# Mutating an antibody Fv against SH3 domain-binding glutamic acid-rich-like protein

Target, SH3 domain-binding glutamic acid-rich-like protein: MVVHVFTSSSSGFVTIKKKQQDVVRFLEANKMKSEEVDIMMSEEQRQWMYKNIPPEKGPVQGNPLPPQIFNRDRYCEDYDSFFESKESNTVFSFLGLKSQLASKEEP

Starting Fv, numbered sequentially along each chain: VH: QVQLVQSGAEVKKPGASVKVSCKASGYTFTTYVMNWVRQAPGQGLEWMGNIYILHNYINYNEKFKNRVTMTRDTSTSTVYMELSSLRSEDTAVYYCARVDDSVLDYWGQGTLVTVSS VL: DIVMTQSPDSLAVSLGERATINCKSSQSLYDSFEGKNFLTWYQQKPGQPPKLLIYWASTRASGVPDRFSGSGSGTDFTLTISSLQAEDVAVYYCQNGLDETITFGGGTKVEIK

The predicted pose of the binder on its target:
Amino acid sequence: MVVHVFTSSSSGFVTIKKKQQDVVRFLEANKMKSEEVDIMMSEEQRQWMYKNIPPEKGPVQGNPLPPQIFNRDRYCEDYDSFFESKESNTVFSFLGLKSQLASKEEP
Amino acid sequence: QVQLVQSGAEVKKPGASVKVSCKASGYTFTTYVMNWVRQAPGQGLEWMGNIYILHNYINYNEKFKNRVTMTRDTSTSTVYMELSSLRSEDTAVYYCARVDDSVLDYWGQGTLVTVSS
Amino acid sequence: DIVMTQSPDSLAVSLGERATINCKSSQSLYDSFEGKNFLTWYQQKPGQPPKLLIYWASTRASGVPDRFSGSGSGTDFTLTISSLQAEDVAVYYCQNGLDETITFGGGTKVEIK
Repeated sequence: MVVHVFTSSSSGFVTIKKKQQDVVRFLEANKMKSEEVDIMMSEEQRQWMYKNIPPEKGPVQGNPLPPQIFNRDRYCEDYDSFFESKESNTVFSFLGLKSQLASKEEP
Repeated sequence: QVQLVQSGAEVKKPGASVKVSCKASGYTFTTYVMNWVRQAPGQGLEWMGNIYILHNYINYNEKFKNRVTMTRDTSTSTVYMELSSLRSEDTAVYYCARVDDSVLDYWGQGTLVTVSS
Repeated sequence: DIVMTQSPDSLAVSLGERATINCKSSQSLYDSFEGKNFLTWYQQKPGQPPKLLIYWASTRASGVPDRFSGSGSGTDFTLTISSLQAEDVAVYYCQNGLDETITFGGGTKVEIK
């Protein structure tokens, strides 16, 4: 199971760079297996990202901006939703990952 | 060399619309974000919005909501800004400006739009 | 939105003297990931578009004379012209470069006394 983070190496604004880093660093800090997909390196991957975001969750005009988060082909939504999931402590559900129940059981 | 060449000056009546063009050259057009900034006579700079060329994703300044439309044509490396329902206070020089790393590094020559009855 | 406040509104300085322009932001413009203050200065001469002067608070753009220097951090920034020349007569603007909503200071007009 791999979380894919679609990013752009050409963002124009530092705020986009920060959002991308926040997602990537969070996944790394929580030891979640993830891959970064730079949409500037592949038009095919960029078009895939556009096509695999449900229209009702995309922007009113144009195509979505990075970062965009997928668990395989399941869209996990954008940075704002990711941030909200961290604030509400629901990030595992947001990523489509099973959270560990609060228990003292060890393997 | 990076160049941004804008369309010529316009004179409009209140209630009309104006469409200003900005043709880019000397760089990879699609990988940058283009901004529009206006300046009324004797006044400061006012950001109107931007367009992410690659994504065709647009941010508008709320002040101009429902009056401004930004578009682009990648085949001609040209961005457009259209402002509708013109008022006398829309008299200004309109600039396109490329942003790179949060810096407006290259500016067009400006387009004077005069709104008078 | 981040509000940018410049002072003074206008400044008259004798040729060869120091000109100092201040800019305050309503929020810190420091970004810890880049390690930089995202504050930009522009120069606008009469009848011309603005021209990039200083970025990252203190880095001069290509071709900008070394009499121009930027300083400050966080919310307080200064543009200094160490020895004013006739060609420096212009309006100077600071800009918030931290977020996508671009905001400018009100401008400072520099004139020769």

All structures and changes in binding reported here were predicted, not measured.

## Step 1

The VH p.Ser102Asn / VL p.Phe38Gln variant showed far poorer predicted binding. VH Ser102 had hydrogen-bonded to the target backbone at Gly12 and Val14, and VL Phe38 had packed against that same valine. The variant could not be placed confidently, so its contacts were unknown, and the starting Fv remained the parent sequence.

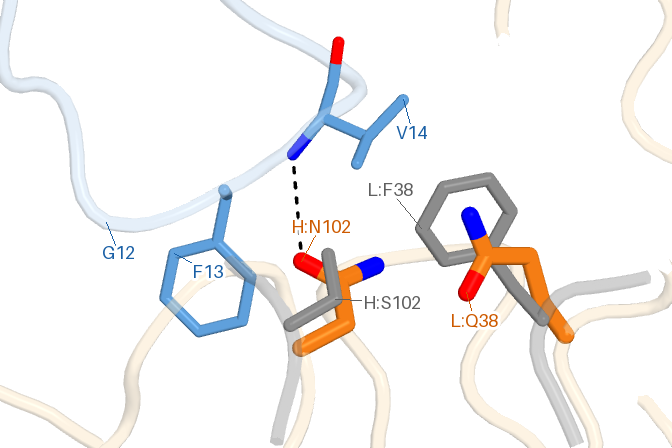
VH p.Ser102Asn / VL p.Phe38Gln near target Gly12 to Val14, with old side chains gray, new ones orange and target residues blue. Only one of the repeated predictions is pictured each time, with dashes for its possible hydrogen bonds; the text counts only contacts that most of the models share.

## Step 2

In the modelled complex, VH p.His55Met / VH p.Val99Trp was an affinity-reducing change. VH Met55 lacked histidine's hydrogen bond and packing with target Tyr50. VH Trp99 bonded to the backbone of target Gly12, but VH Asp101 and Ser102 lost their bonds to that loop, perhaps displaced by the larger ring. Neither mutation was kept.

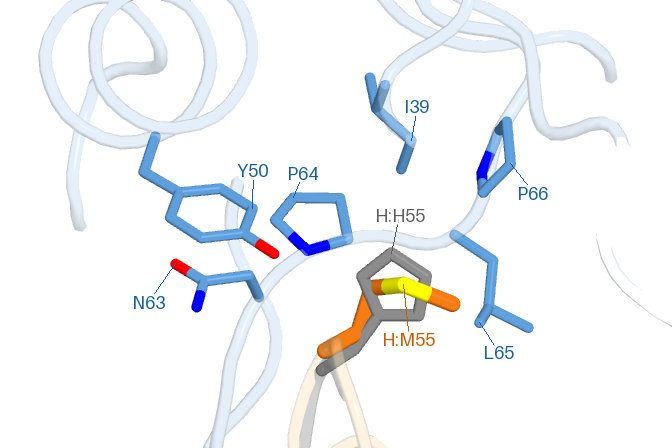
VH p.His55Met among target Tyr50, Asn63 and Leu65.

## Step 3

The predicted outcome of VH p.Tyr57Arg / VL p.Glu34Ile for target engagement was a loss. VH Arg57 preserved packing against target Pro59 and Leu65 and added a bond to the Asn63 backbone. VL Ile34 still touched target Val14 but gave up the salt bridge to Lys17, which may have outweighed the new contacts. The pair was dropped.

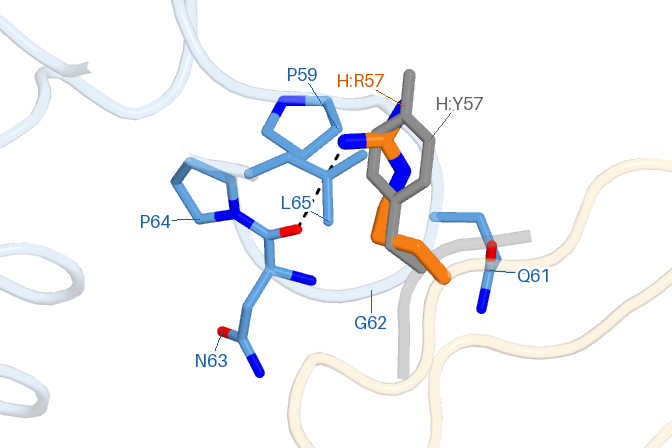
VH p.Tyr57Arg beside target Pro59, Asn63 and Leu65.

## Step 4

The VH p.Val33Leu / VH p.Val99Tyr variant showed much weaker computed binding and was discarded. VH Val33 had grazed target Gly12 and Phe13, while VH Val99 had rested against Phe13. No reliable structure emerged, though enlarging both valines plausibly crowded this loop.

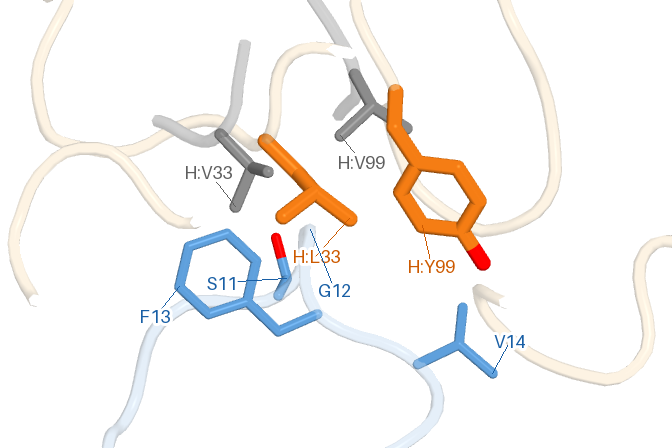
VH p.Val33Leu / VH p.Val99Tyr around target Gly12 and Phe13.

## Step 5

VH p.Tyr52Lys / VL p.Phe38Val / VL p.Glu100Asn sharply reduced predicted affinity and was rejected. VH Tyr52 had contacted target Phe13 and Leu65, VL Phe38 had covered target Val14, and VL Glu100 had hydrogen-bonded to target Thr15. The new arrangement was uncertain, but taking aromatic rings off these hydrophobic residues was probably costly.

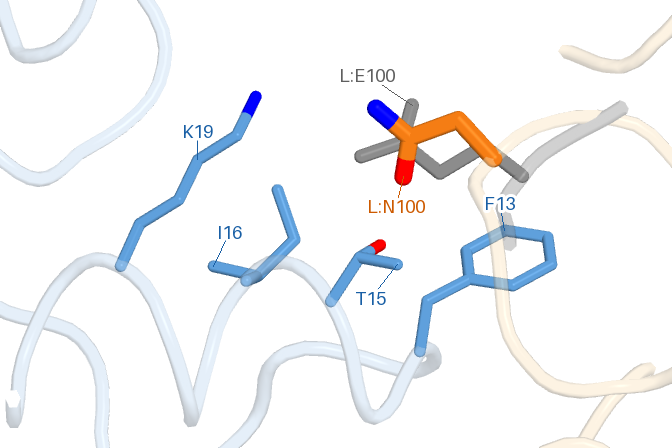
VL p.Glu100Asn, overlaid on the parent pose, near target Phe13, Thr15 and Lys19.

## Step 6

The computed result of VH p.Val33Ile / VH p.Asp100Leu / VL p.Asp99Pro was a large loss of binding. The original residues had only skimmed the target around Gly12, Phe13 and Thr15, and the variant found no convincing placement, so contacts did not explain the result. The parent sequence stood.

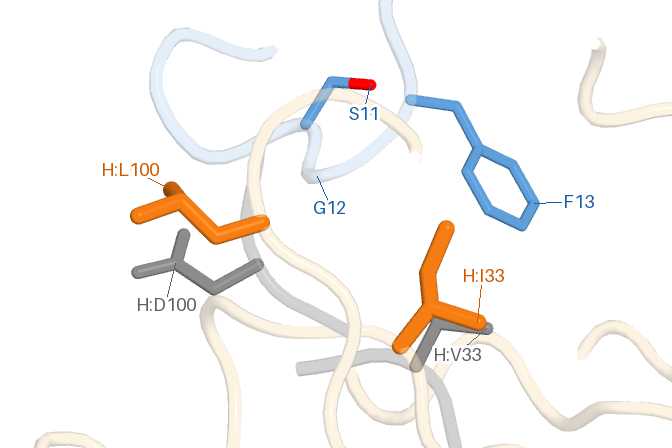
VH p.Val33Ile / VH p.Asp100Leu near target Ser11 to Phe13.

## Step 7

The VL p.Phe33Asp / VL p.Asp99Gln variant showed better predicted binding. VL Phe33 had lain against target Lys18, Gln21 and Arg25, whereas aspartate formed salt bridges with Lys18 and Arg25. VL residue 99 remained peripheral, so matching the positive charge of this helix was the likelier explanation, although neither mutation was tested alone. Both entered the parent sequence.

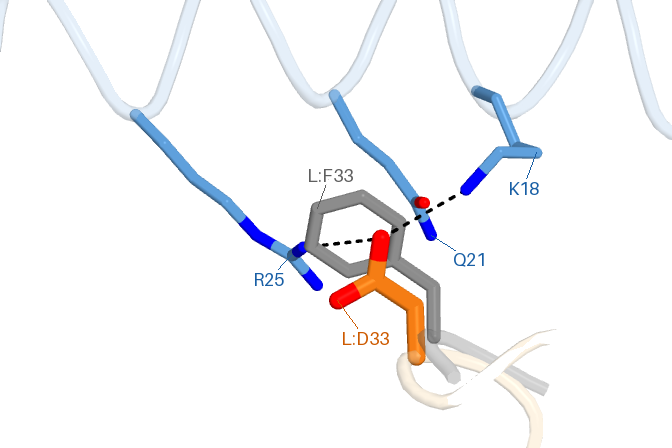
VL p.Phe33Asp facing target Lys18, Gln21 and Arg25.

## Step 8

VH p.Tyr57Lys / VL p.Gly97Thr / VL p.Ile102Arg was modelled as strongly affinity-reducing and was set aside. VH Tyr57 had leaned on target Pro59 and Leu65, and VL Ile102 on target Phe13, while VL Gly97 had hardly reached target Val14. The new contacts could not be trusted, but charged groups likely suited these nonpolar surfaces poorly.

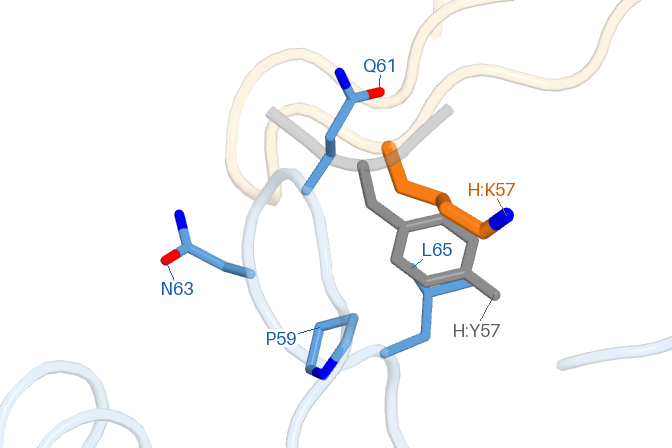
VH p.Tyr57Lys beside target Pro59 and Leu65.

## Step 9

The outcome of VH p.Leu54Asp / VH p.Asn56Tyr / VL p.Phe38Ile was a steep fall in predicted binding, and none was retained. VH Leu54 had packed against target Met40 and Arg46, VH Asn56 had been marginal, and VL Phe38 had met target Val14. Lost hydrophobic packing was a possible cause, with no dependable structure to confirm it.

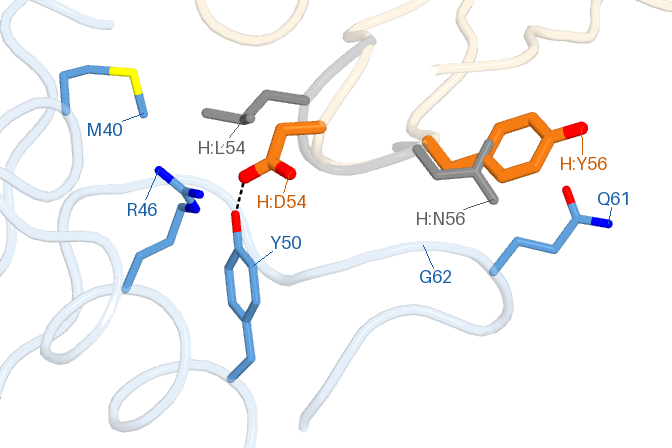
VH p.Leu54Asp / VH p.Asn56Tyr near target Met40, Arg46 and Gln61.

## Step 10

The VH p.Asn56Asp / VH p.Ser102Asp / VL p.Gly97Ala variant showed essentially unchanged predicted binding. VH Asp56 gained a hydrogen bond to target Gln61, VH Asp102 kept serine's bonds and added packing, and VL Ala97 stayed marginal. Losses elsewhere, including the bond from VL Glu100 to target Thr15, may have cancelled these gains. The parent sequence was retained.

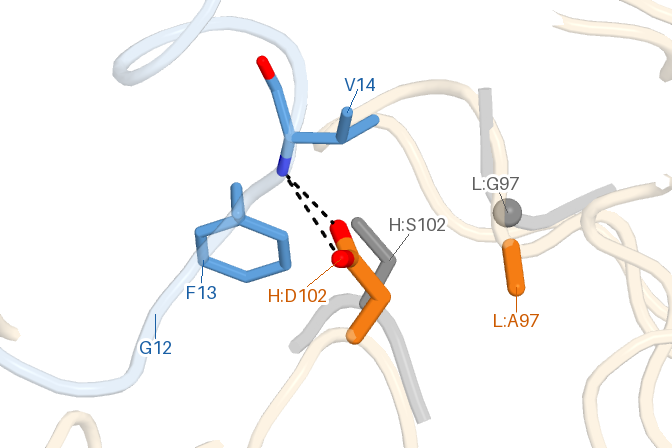
VH p.Ser102Asp / VL p.Gly97Ala around target Gly12 to Val14.

## Step 11

VH p.Asp100Ser / VH p.Ser102Arg greatly lowered computed affinity and was dropped. VH Asp100 had made little contact, but VH Ser102 had bonded directly to the target backbone. Arginine may have been too long there, although the variant's position on the target was unresolved.

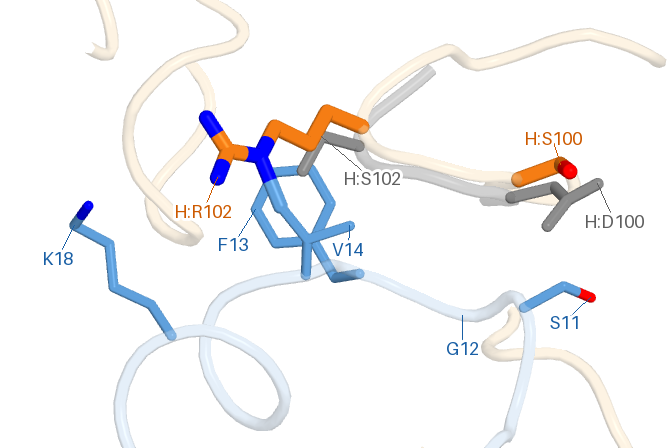
VH p.Asp100Ser / VH p.Ser102Arg near target Gly12, Val14 and Lys18.

## Step 12

The predicted effect of VH p.Asn56Ser / VL p.Gln99Ile on engagement was a loss. VH residue 56 remained at the fringe. VL Ile99 now packed against target Thr15, while VL Glu100 lost its hydrogen bond to that threonine, suggesting an unfavorable trade. Neither mutation went forward.

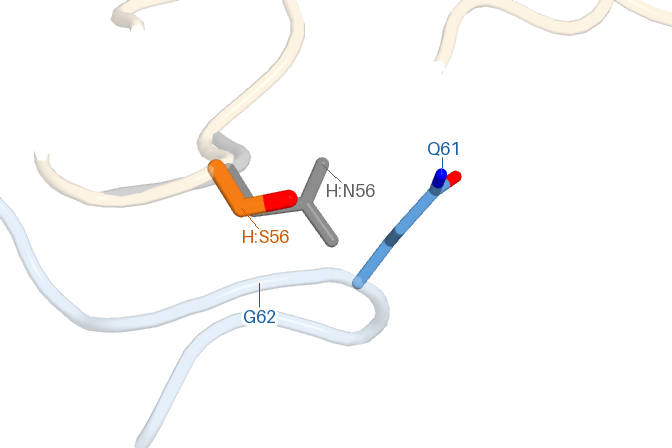
VH p.Asn56Ser beside target Gln61 and Gly62.

## Step 13

The VH p.Thr31Lys / VL p.Asp31Ile / VL p.Phe38Tyr variant showed stronger modelled binding and became the parent sequence. VH Lys31 preserved contacts with target Ser10 and Met40, and VL Tyr38 kept a ring against target Val14. VL Ile31 gave up a salt bridge to target Lys18 but packed against both Lys18 and Val14. Elsewhere, VH Asp101 picked up a salt bridge to target Lys17. No single mutation could be credited.

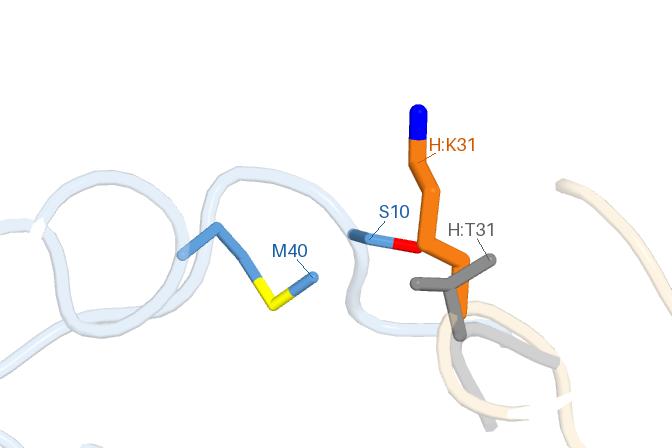
VH p.Thr31Lys beside target Ser10 and Met40.

## Step 14

In the predicted complex, VH p.Tyr52Phe / VH p.Ile58Val was an affinity-enhancing change. VH Phe52 still met target Phe13, Ile16 and Leu65, and VH Val58 still met target Gln61. VH Val33 gained packing with target Phe13, and VH Asn56 bonded to target Gln61, while VH His55 traded some contact with target Asn63 for Pro66. Slightly smaller side chains may have allowed a closer fit. Both were carried forward.

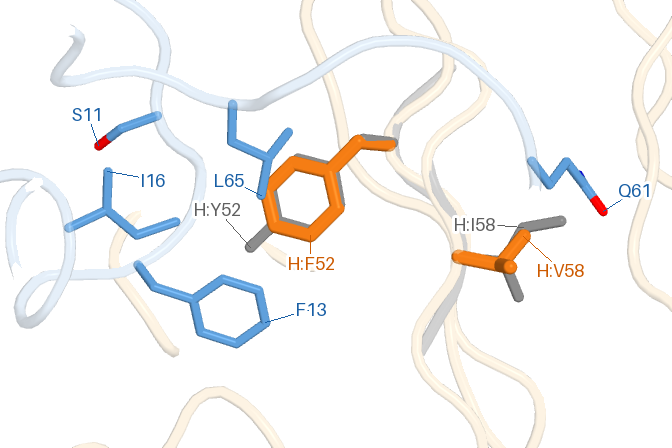
VH p.Tyr52Phe / VH p.Ile58Val among target Phe13, Ile16, Gln61 and Leu65.

## Step 15

The outcome of VH p.Val58Ala / VH p.Asp101Ile was a loss of predicted binding. VH Ala58 scarcely reached target Gln61, which valine had packed against. VH Ile101 kept the backbone bond to target Gly12 but removed a negative charge near the basic helix. Either could have mattered, and both were discarded.

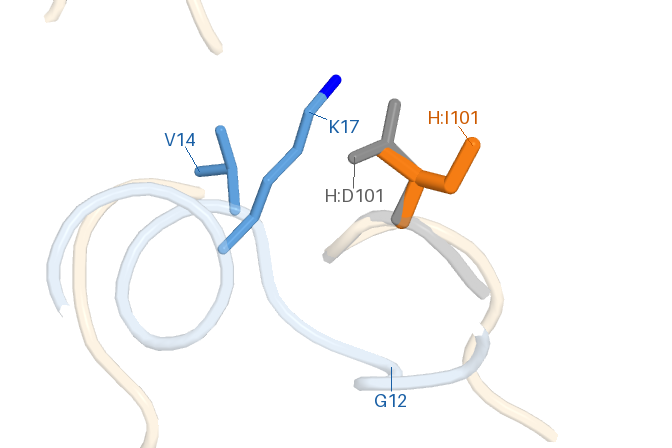
VH p.Asp101Ile near target Gly12, Val14 and Lys17.

## Step 16

The VH p.His55Trp / VH p.Ser102Gln / VL p.Glu100Phe variant showed far poorer computed binding and was rejected. VH His55 had hydrogen-bonded to target Tyr50, VH Ser102 to the target backbone, and VL Glu100 to target Thr15, alongside a salt bridge to Lys19. No credible complex resulted, but bulkier residues probably disrupted these polar contacts.

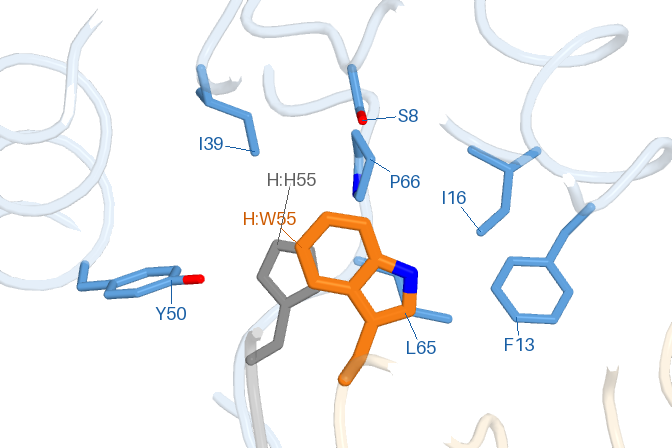
VH p.His55Trp among target Tyr50, Leu65 and Pro66.

## Step 17

VH p.Asp101Asn / VH p.Ser102Glu severely reduced predicted affinity, leaving the parent sequence in place. VH Asn101 lost the backbone bond to target Gly12, whereas VH Glu102 retained serine's bonds and added packing with target Phe13 and Val14. These modest shifts did not fully explain so large a drop.

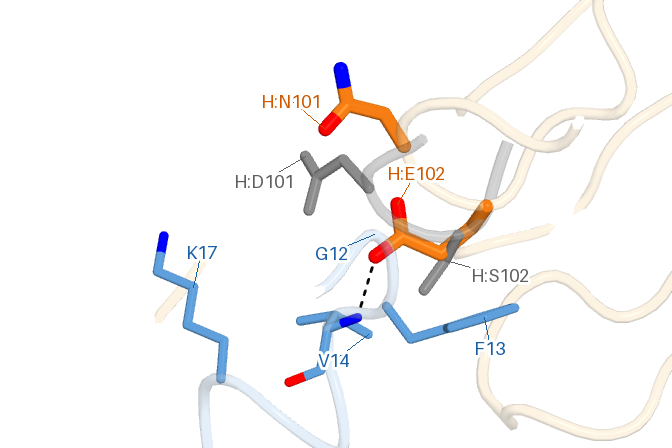
VH p.Asp101Asn / VH p.Ser102Glu around target Gly12, Val14 and Lys17.

## Final design and what the target wants

The best design combined the mutations of steps 7, 13 and 14. Its interface was confidently modelled, and it was predicted to bind far better than the starting Fv.

Final Fv: VH: QVQLVQSGAEVKKPGASVKVSCKASGYTFTKYVMNWVRQAPGQGLEWMGNIFILHNYVNYNEKFKNRVTMTRDTSTSTVYMELSSLRSEDTAVYYCARVDDSVLDYWGQGTLVTVSS VL: DIVMTQSPDSLAVSLGERATINCKSSQSLYISDEGKNYLTWYQQKPGQPPKLLIYWASTRASGVPDRFSGSGSGTDFTLTISSLQAEDVAVYYCQNGLQETITFGGGTKVEIK

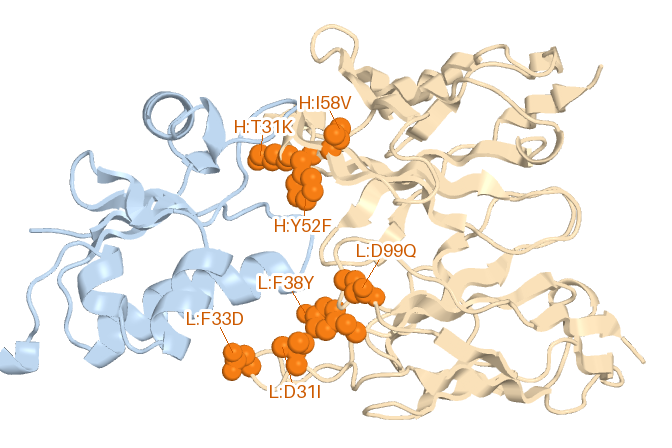
The final complex, with the target pale blue, the Fv pale orange and mutated side chains as orange spheres.

The predictions favored nonpolar cover for target Phe13, Ile16 and Leu65, supplied by VH Phe52, Tyr57 and Val99 and VL Ile102, with VH Leu54 against target Met40 and an aromatic VL residue 38 against target Val14. They favored acids at VL 33, 34 and 100, facing target Lys17, Lys18, Lys19 and Arg25, although VL Asp33 also lay near the like-charged target Asp22. The preferred hydrogen bonds joined VH His55 to target Tyr50, and VH Asp101 and Ser102 to the target backbone around Gly12.

Because mutations always came in groups, lessons about single positions remained inferences. The predictions argued against large rings at VH 99, long side chains at VH 102, charges on the hydrophobic patches, and removing the ring at VL 38 or the acids at VL 34, VL 100 and VH 101.